# Fitting a nanobody to an archaeal protein

The target is a dinitrogenase iron-molybdenum cofactor biosynthesis domain-containing protein from Methanococcus maripaludis. The site spans several β-strands, their neighboring loops and nearby helices, mixing hydrophobic side chains with polar and charged ones.

Target sequence: MKIAVPVFENKICEHFGKTALFLIFELDENYQVVNILRVQNTPCDGNGGGSPAEKLLLENPDVIIYNTMGEKRIETLKDRVKLYHTKTQDIKSALKECIDDTLKTNNK

The binder is a 116-residue nanobody, which starts as: QLQLVESGGGLVQAGGSLRLSCTASGSTTITGWFRQGPGKEREFVAVILWDIGYTYYVDSVKGRFTISRDNAKNTLYLQMNSLKSEDTAVYYCAALTDGESPWAYWGKGTRVTVSS

A model of the two together, with the target as the first chain:
């Protein structure tokens, strides 16, 4: 399971559309982190485009966590990847919330 | 090219402490520790992301191990406290350079043996 988190410094990036760095947490069947990947999305990448989600989706995340995201971007992404809205800016807390929600949703 | 050299492994009694060091020949944005126990696959232990100041530990070592670095010495540390026999492994430091690849650079490892 892959959970993508938009980051700014050591916190969740508040506005998804301005995210320059994603962390992807890879979890095993026991929901333990077994790897961490980074996806840098900046104009200096030459192919960063105008959308921070394009490079991220190439890594096939199962869930994207976000604080805020424009409604048009939500509508574009929601059919391609699960979106998890969080109010916290703490990365570890957001991961725990997302894992707990996944367990609750897939109670079998 | 980036080179990683671990040191500080050895024999220690259960409940004891040990500090591992990893010296890198260049700057890294991601630096972490992995370990491989006897007859096991290599597993992730901890990471420090220097550019954003973020740390993460697997649950089995959380509260016992502390990852840190000294930028002036270009050295990564793993302080291991309250060691258990299941912590017996070869410990590897690993790093990324620019790019999105999984951990591209590895040290040769340092052996830690925890005895009862």
């Amino acid at each position: 399971m892959k959970i993508a988190v938009p980051v700014f410094e050591n916190k969740i990036c508040e506005h998804f559309g301005k995210t320059a760095l994603f962390l992807i947490f890879e979890l095993d069947e026991n929901y333990q982190v077994v790897n961490i990947l980074r996806v840098q999305n900046t104009p200096c990448d030459g192919n960063g485009g105008g959308s921070p989600a394009e490079k991220l989706l190439l890594e096939n995340p199962d869930v994207i966590i976000y604080n805020t995201m424009g409604e048009k971007r939500i509508e574009t992404l929601k059919d391609r990847v699960k979106l998890y809205h969080t109010k916290t800016q703490d990365i570890k807390s957001a991961l725990k919330e997302c894992i707990d929600d996944t367990l609750k949703t897939n109670n079998k | 090219q980036l080179q990683l050299v671990e040191s500080g492994g050895g024999l220690v009694q259960a409940g004891g402490s040990l500090r591992l060091s990893c010296t890198a020949s260049g700057s890294t944005t991601i630096t972490g520790w992995f370990r491989q126990g006897p007859g096991k696959e290599r597993e992730f232990v901890a990471v420090i992301l220097w550019d954003i100041g973020y740390t993460y530990y697997v649950d089995s070592v959380k509260g016992r191990f502390t990852i840190s670095r000294d930028n002036a010495k270009n050295t990564l540390y793993l302080q291991m406290n309250s060691l258990k026999s299941e912590d017996t492994a070869v410990y590897y430091c690993a790093a990324l350079t620019d790019g999105e690849s999984p951990w591209a650079y590895w040290g040769k490892g340092t052996r830690v043996t925890v005895s009862s």

Numbering runs sequentially along each chain rather than following an antibody scheme. Target residues are always labelled as such, and all others belong to the binder. The structures here are computed, so every effect on binding is a prediction rather than a measurement.

Each mutant is built on the current lead, the best design so far, and compared with it.

## The rim of the interface

Problem: What do I52R in CDR2 and W103Y in CDR3 do together?

Solution: They are predicted to destabilize the complex severely. In the starting design, I52 rests against target E9 and L21 and shares a backbone hydrogen bond with target N10, while W103 hydrogen-bonds to target N35. The mutant has no reliable modeled placement, so neither mutation can be singled out. Both are dropped.

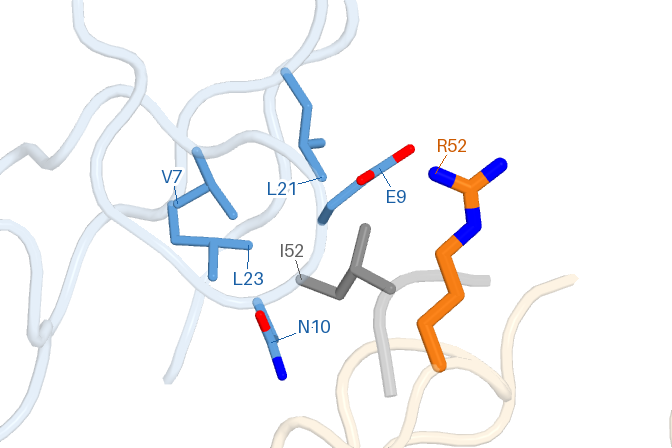
I52R beside target V7, E9, N10, L21 and L23, with the old side chain gray, the new one orange and the target residues blue. The close-ups each come from a single predicted structure, whose polar contacts are dashed; the text follows the consensus of the predictions, so the two can differ.

Problem: Does adding a methyl group to CDR3 through S101T matter?

Solution: Predicted stability is essentially unchanged. Neither serine nor threonine keeps a contact with the target, although neighboring P102 now meets target L37. The starting design remains the current lead.

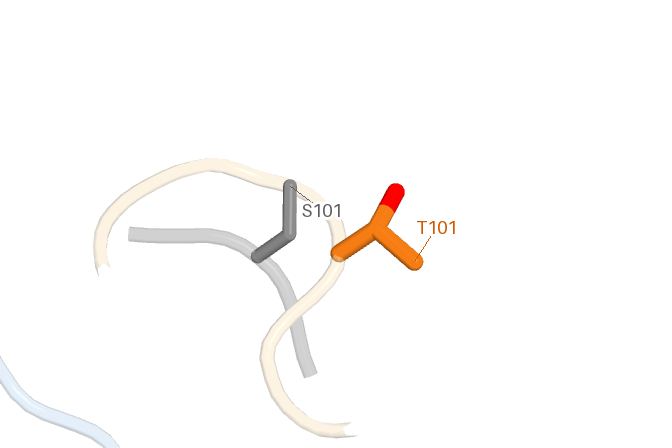
S101T, with no target residue near enough to draw.

Problem: How does the combination of I30M, I52T, T55I and W103F fare?

Solution: The complex is predicted to be about as stable as before, and the mutations are not kept. In CDR1, I30 lies against target R38, whereas M30 only brushes target I36 and R38. T52 gives up target L21 and N10 but stays against target E9 and hydrogen-bonds to its backbone. F103 merely grazes target N35 and I36.

The backbone hydrogen bond to target K92 passes from position 55 to Y57, Y56 gains target K92, and Y54 trades target F25 for target N10. These gains and losses may cancel.

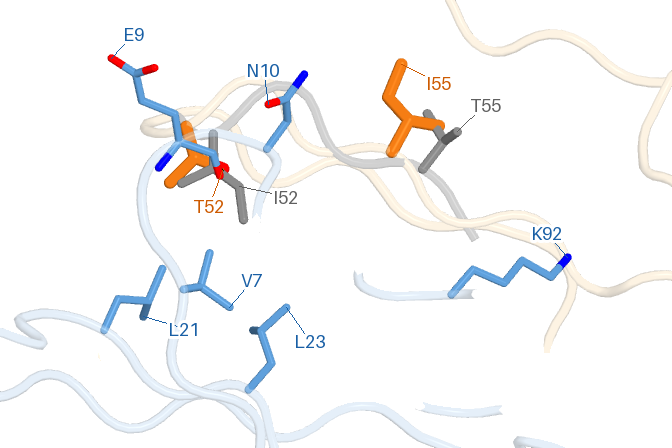
I52T and T55I with target V7, E9, N10, L21, L23 and K92.

## The aromatic contacts

Problem: What follows from I30V, Y54R, Y56A and E100I?

Solution: Strong destabilization is predicted, and the mutant, which has no dependable binding geometry, is discarded. In the current lead, Y54 sits against target L23, F25, I91 and K92, and Y56 covers target F25, V33 and I36. Stripping both rings from this largely hydrophobic patch is a plausible cause. However, I30, which meets target R38, and E100, which has no stable contact, change too.

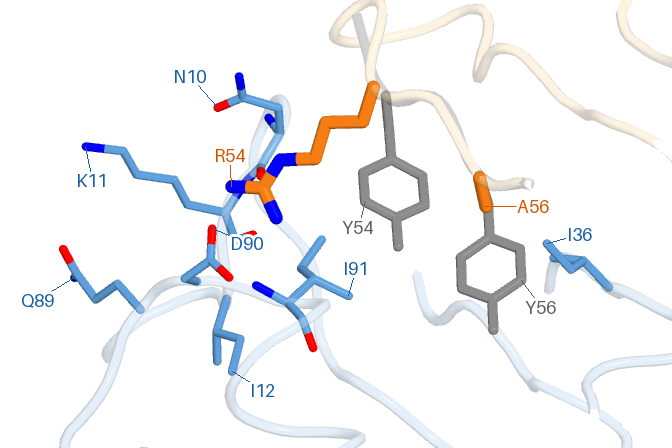
Y54R and Y56A, overlaid on the earlier design's pose, with target N10, K11, I12, I36, Q89, D90 and I91.

Problem: What does W103F do by itself?

Solution: It is predicted to destabilize the complex. Phenylalanine lacks tryptophan's ring NH, and the hydrogen bond to target N35 gives way to a faint touch. New contacts from V47 to target I36 and from Y56 to target K92 apparently fail to compensate, so W103 stays.

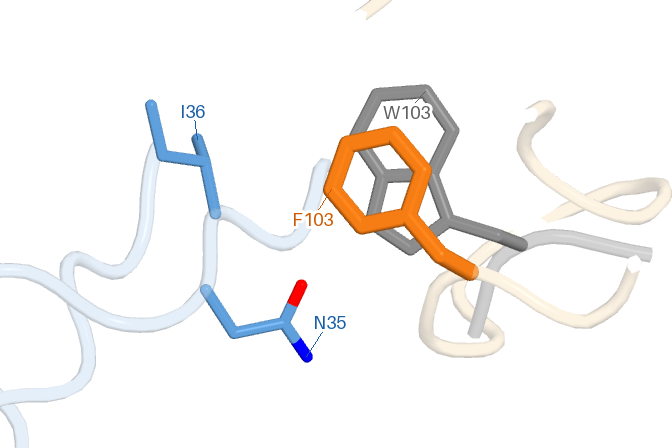
W103F next to target N35 and I36.

Problem: How does Y54L, which swaps a ring for a branched chain, compare?

Solution: This mutation is expected to destabilize the complex and is not kept. Leucine only skims target L23, leaving behind the tyrosine's contacts with target F25, I91 and K92. I52 also loses target L21 and its backbone bond to target N10, while V47 gains target I36. Leucine is hydrophobic, but it seems too small to span this patch.

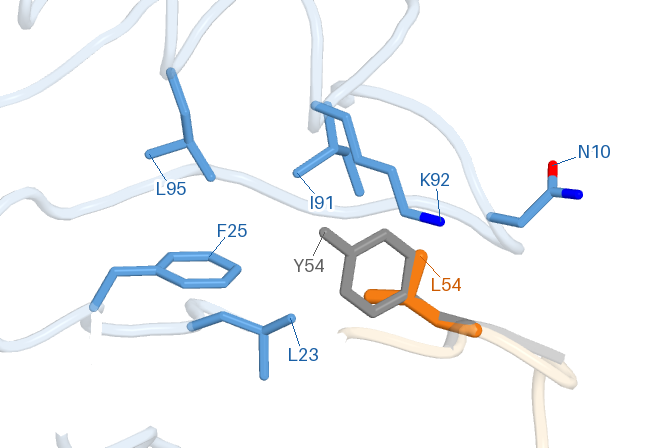
Y54L among target N10, L23, F25, I91, K92 and L95.

Problem: What happens with T29A, Y54F, D98A and S101T?

Solution: Together they are predicted to stabilize the complex, and all four enter the current lead. F54 retains the tyrosine's contacts and adds target N10. Y56 gains target L95, though I52 loses its backbone bond to target N10. Position 29 still just brushes target R38, and positions 98 and 101 have no lasting contact before or after.

A ring without a hydroxyl may suit the hydrophobic patch better, but this mutant does not isolate Y54F.

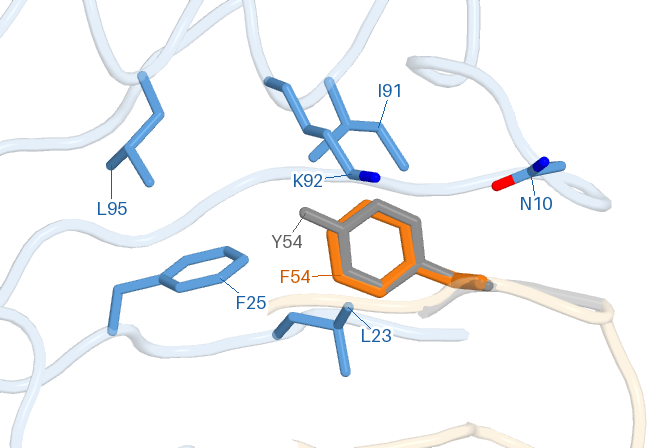
Y54F among target N10, L23, F25, I91, K92 and L95.

Problem: Where do L49D, F54L, Y56R and L96F take the design?

Solution: They are predicted to destabilize the complex greatly, leaving no trustworthy placement, and none is kept. L49 normally meets target L23, F54 and Y56 cover the patch around target F25, and L96 has no regular partner. Putting charges against a nonpolar surface while removing both rings probably costs packing and sheds water from groups that need it.

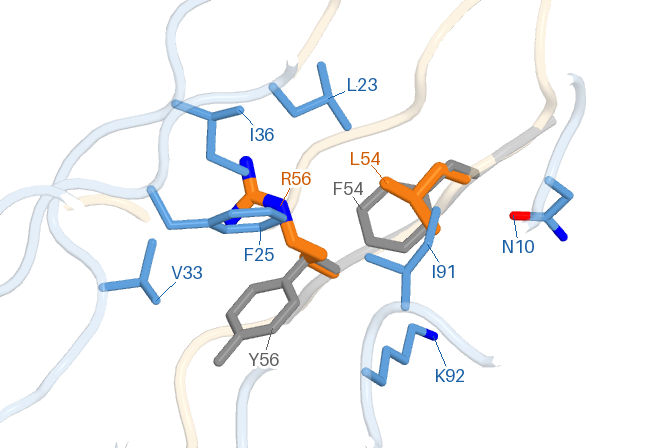
Y56R and F54L, overlaid on the earlier design's pose, with target N10, L23, F25, V33, I36, I91 and K92.

## Along the target's strands

Problem: What is the effect of L49R alone?

Solution: The prediction is a sharply destabilized complex with no well-defined arrangement. Leucine makes a nonpolar contact with target L23, whereas arginine is longer and would bring a positive charge near target R38. Crowding or repulsion could be responsible. L49 stays.

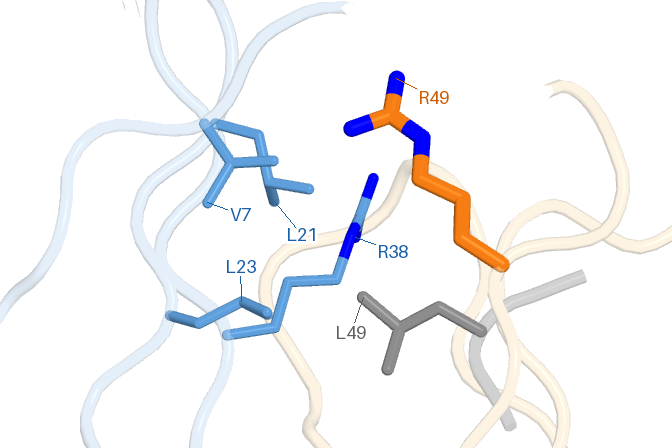
L49R with target V7, L21, L23 and R38.

Problem: How do D51E and I52V, one side chain longer and one shorter, play out?

Solution: The pair is predicted to destabilize the complex and is set aside. D51 forms a salt bridge with target R38, which E51 loses despite having the same charge. V52 keeps target E9 but no longer reaches target L21. W103 gains a hydrogen bond to the backbone of target I36, apparently too little to compensate. Length seems to matter at one or both positions.

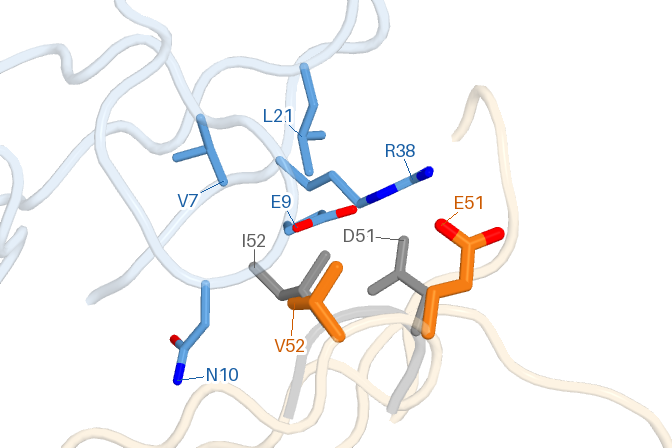
I52V and D51E with target V7, E9, N10, L21 and R38.

Problem: What does I52N change?

Solution: This single mutation is predicted to destabilize the complex heavily. Isoleucine's packing against target E9 and L21 is replaced by glancing contacts with target V7 and N10, although I30 picks up target R38. A polar amide is probably a poor substitute for the branched hydrocarbon. Threonine, tolerated earlier alongside other mutations, retained target E9 and added a hydrogen bond, while asparagine does neither. I52 stays.

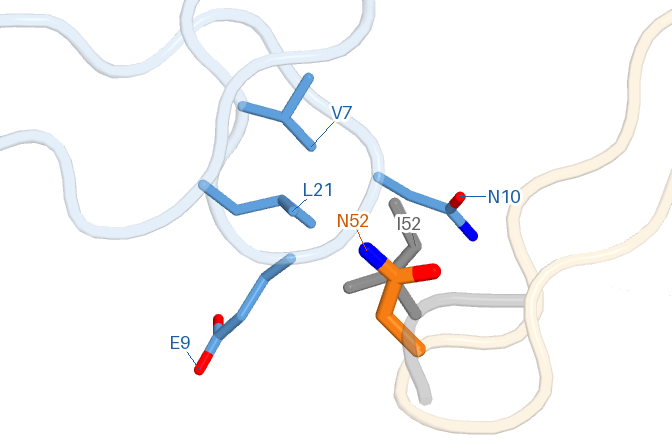
I52N with target V7, E9, N10 and L21.

Problem: How does I30M behave on its own?

Solution: Methionine is predicted to stabilize the complex and joins the current lead. Where I30 only grazes target I36, M30 settles against it. The longer, more flexible side chain likely closes a small hydrophobic gap.

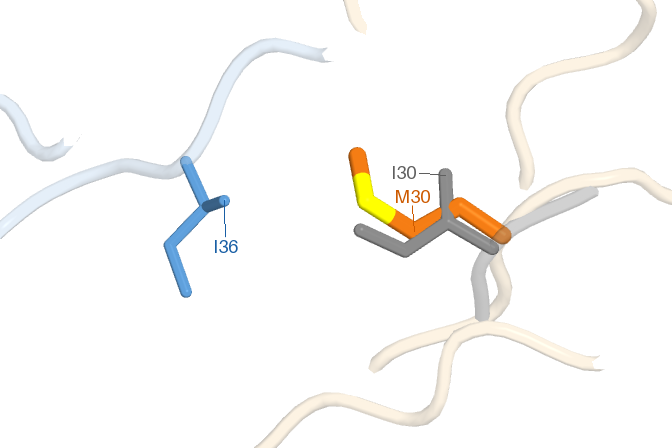
I30M beside target I36.

Problem: Does moving a side-chain branch with L49I make a difference?

Solution: The predicted effect is neutral, so L49 is retained. Both isomers rest against target L23, suggesting that size and nonpolar character count for more here than the exact branching.

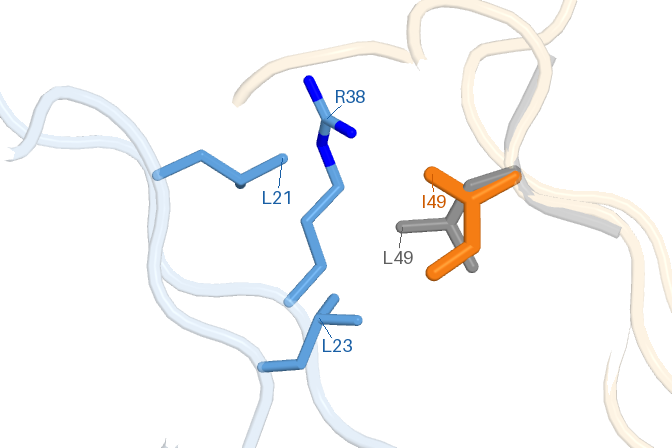
L49I with target L21, L23 and R38.

## The CDR3 and CDR2 contacts

Problem: What comes of W103L?

Solution: Leucine is predicted to destabilize the complex and is not adopted. The hydrogen bond to target N35 disappears, and L103 finds no lasting contact. As with phenylalanine, the missing feature may be tryptophan's reach, its hydrogen-bond donor or both.

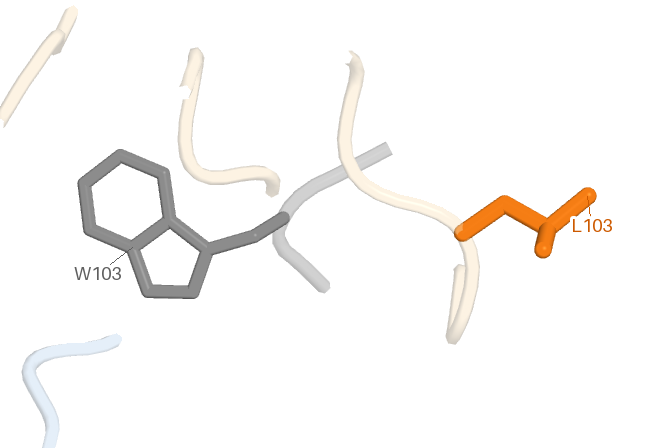
W103L, with the old binder overlaid on the new pose and no target residue near enough to draw.

Problem: What is the combined effect of L49Q, F54W, Y56F and W103P?

Solution: A large destabilization is predicted, and the current lead stands. The mutations alter the contact with target L23, both rings around target F25 and the bond to target N35. Added polarity at 49, extra bulk at 54, the lost hydroxyl at 56 or proline's restricted backbone could each contribute. With no reliable model of the complex, the contacts cannot distinguish among them.

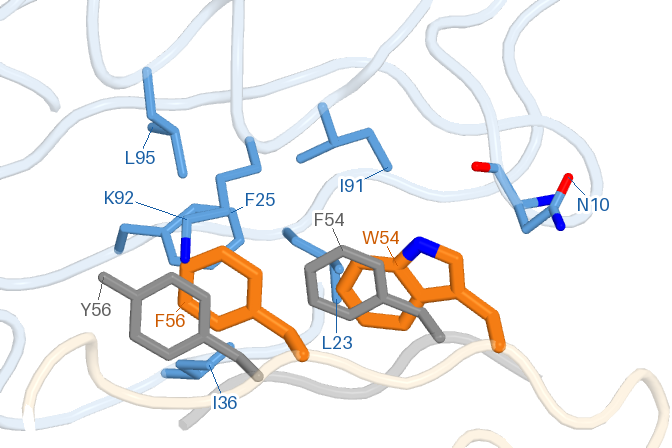
F54W and Y56F with target N10, L23, F25, I36, I91, K92 and L95.

Problem: How does a mutant carrying V47W, I52L, E100N and W103V fare?

Solution: It is predicted to destabilize the complex severely, cannot be placed with confidence, and is dropped. Beforehand, V47 brushes target I36, I52 meets target E9 and L21, E100 has no consistent partner, and W103 bonds to target N35. Losing that bond fits the earlier results, and crowding at 47 or a changed shape at 52 may add to the cost.

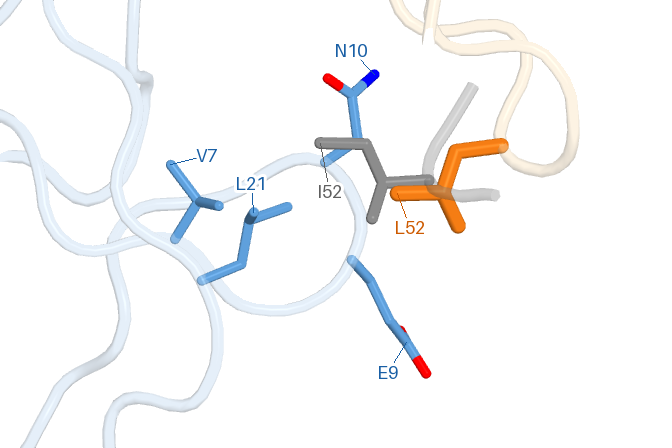
I52L, overlaid on the earlier design's pose, with target V7, E9, N10 and L21.

Problem: What do T55I and P102A do as a pair?

Solution: They are predicted to stabilize the complex, and both are carried forward. Position 55 keeps its backbone hydrogen bond to target K92, and A102 lightly touches target L37, where proline had no steady contact.

The larger changes are elsewhere in CDR3: G99 gains a backbone hydrogen bond to target Q40, and T101 pairs backbone to backbone with target R38. Meanwhile, F54 loses target N10. Removing proline may let the loop lie along the target strand, though neither mutation is tested alone.

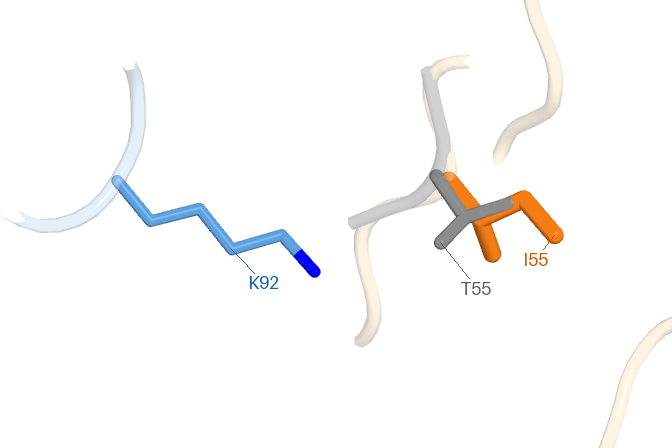
T55I beside target K92.

## The whole interface

The best design carries T29A, I30M, Y54F, T55I, D98A, S101T and P102A. Its interface is modeled with confidence, and its complex is predicted to be far more stable than the starting one.

Final sequence: QLQLVESGGGLVQAGGSLRLSCTASGSTAMTGWFRQGPGKEREFVAVILWDIGFIYYVDSVKGRFTISRDNAKNTLYLQMNSLKSEDTAVYYCAALTAGETAWAYWGKGTRVTVSS

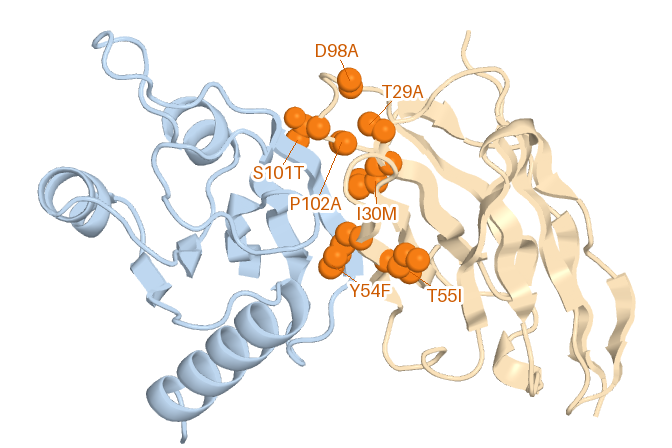
The final complex, with the target pale blue, the binder pale orange and side chains that differ from the start as orange spheres.

The predictions favor aromatic rings over the target's hydrophobic patch, with F54 on target L23, F25, I91 and K92, and Y56 on target F25, V33, I36 and K92. Around them, they favor nonpolar side chains of the right reach: leucine or isoleucine at 49 for target L23, isoleucine at 52 for target E9 and L21, and methionine at 30 for target I36 and R38. F44, never mutated, covers target V33, V34 and I36.

At the rim, the favored design keeps the salt bridge from D51 to target R38 and the hydrogen bond from W103 to target N35. Backbone bonds link positions 55, 99 and 101 to target K92, Q40 and R38, respectively. The predictions argue against charge at 49, asparagine at 52, removing the ring at 54 alone or together with that at 56, and smaller side chains at 103.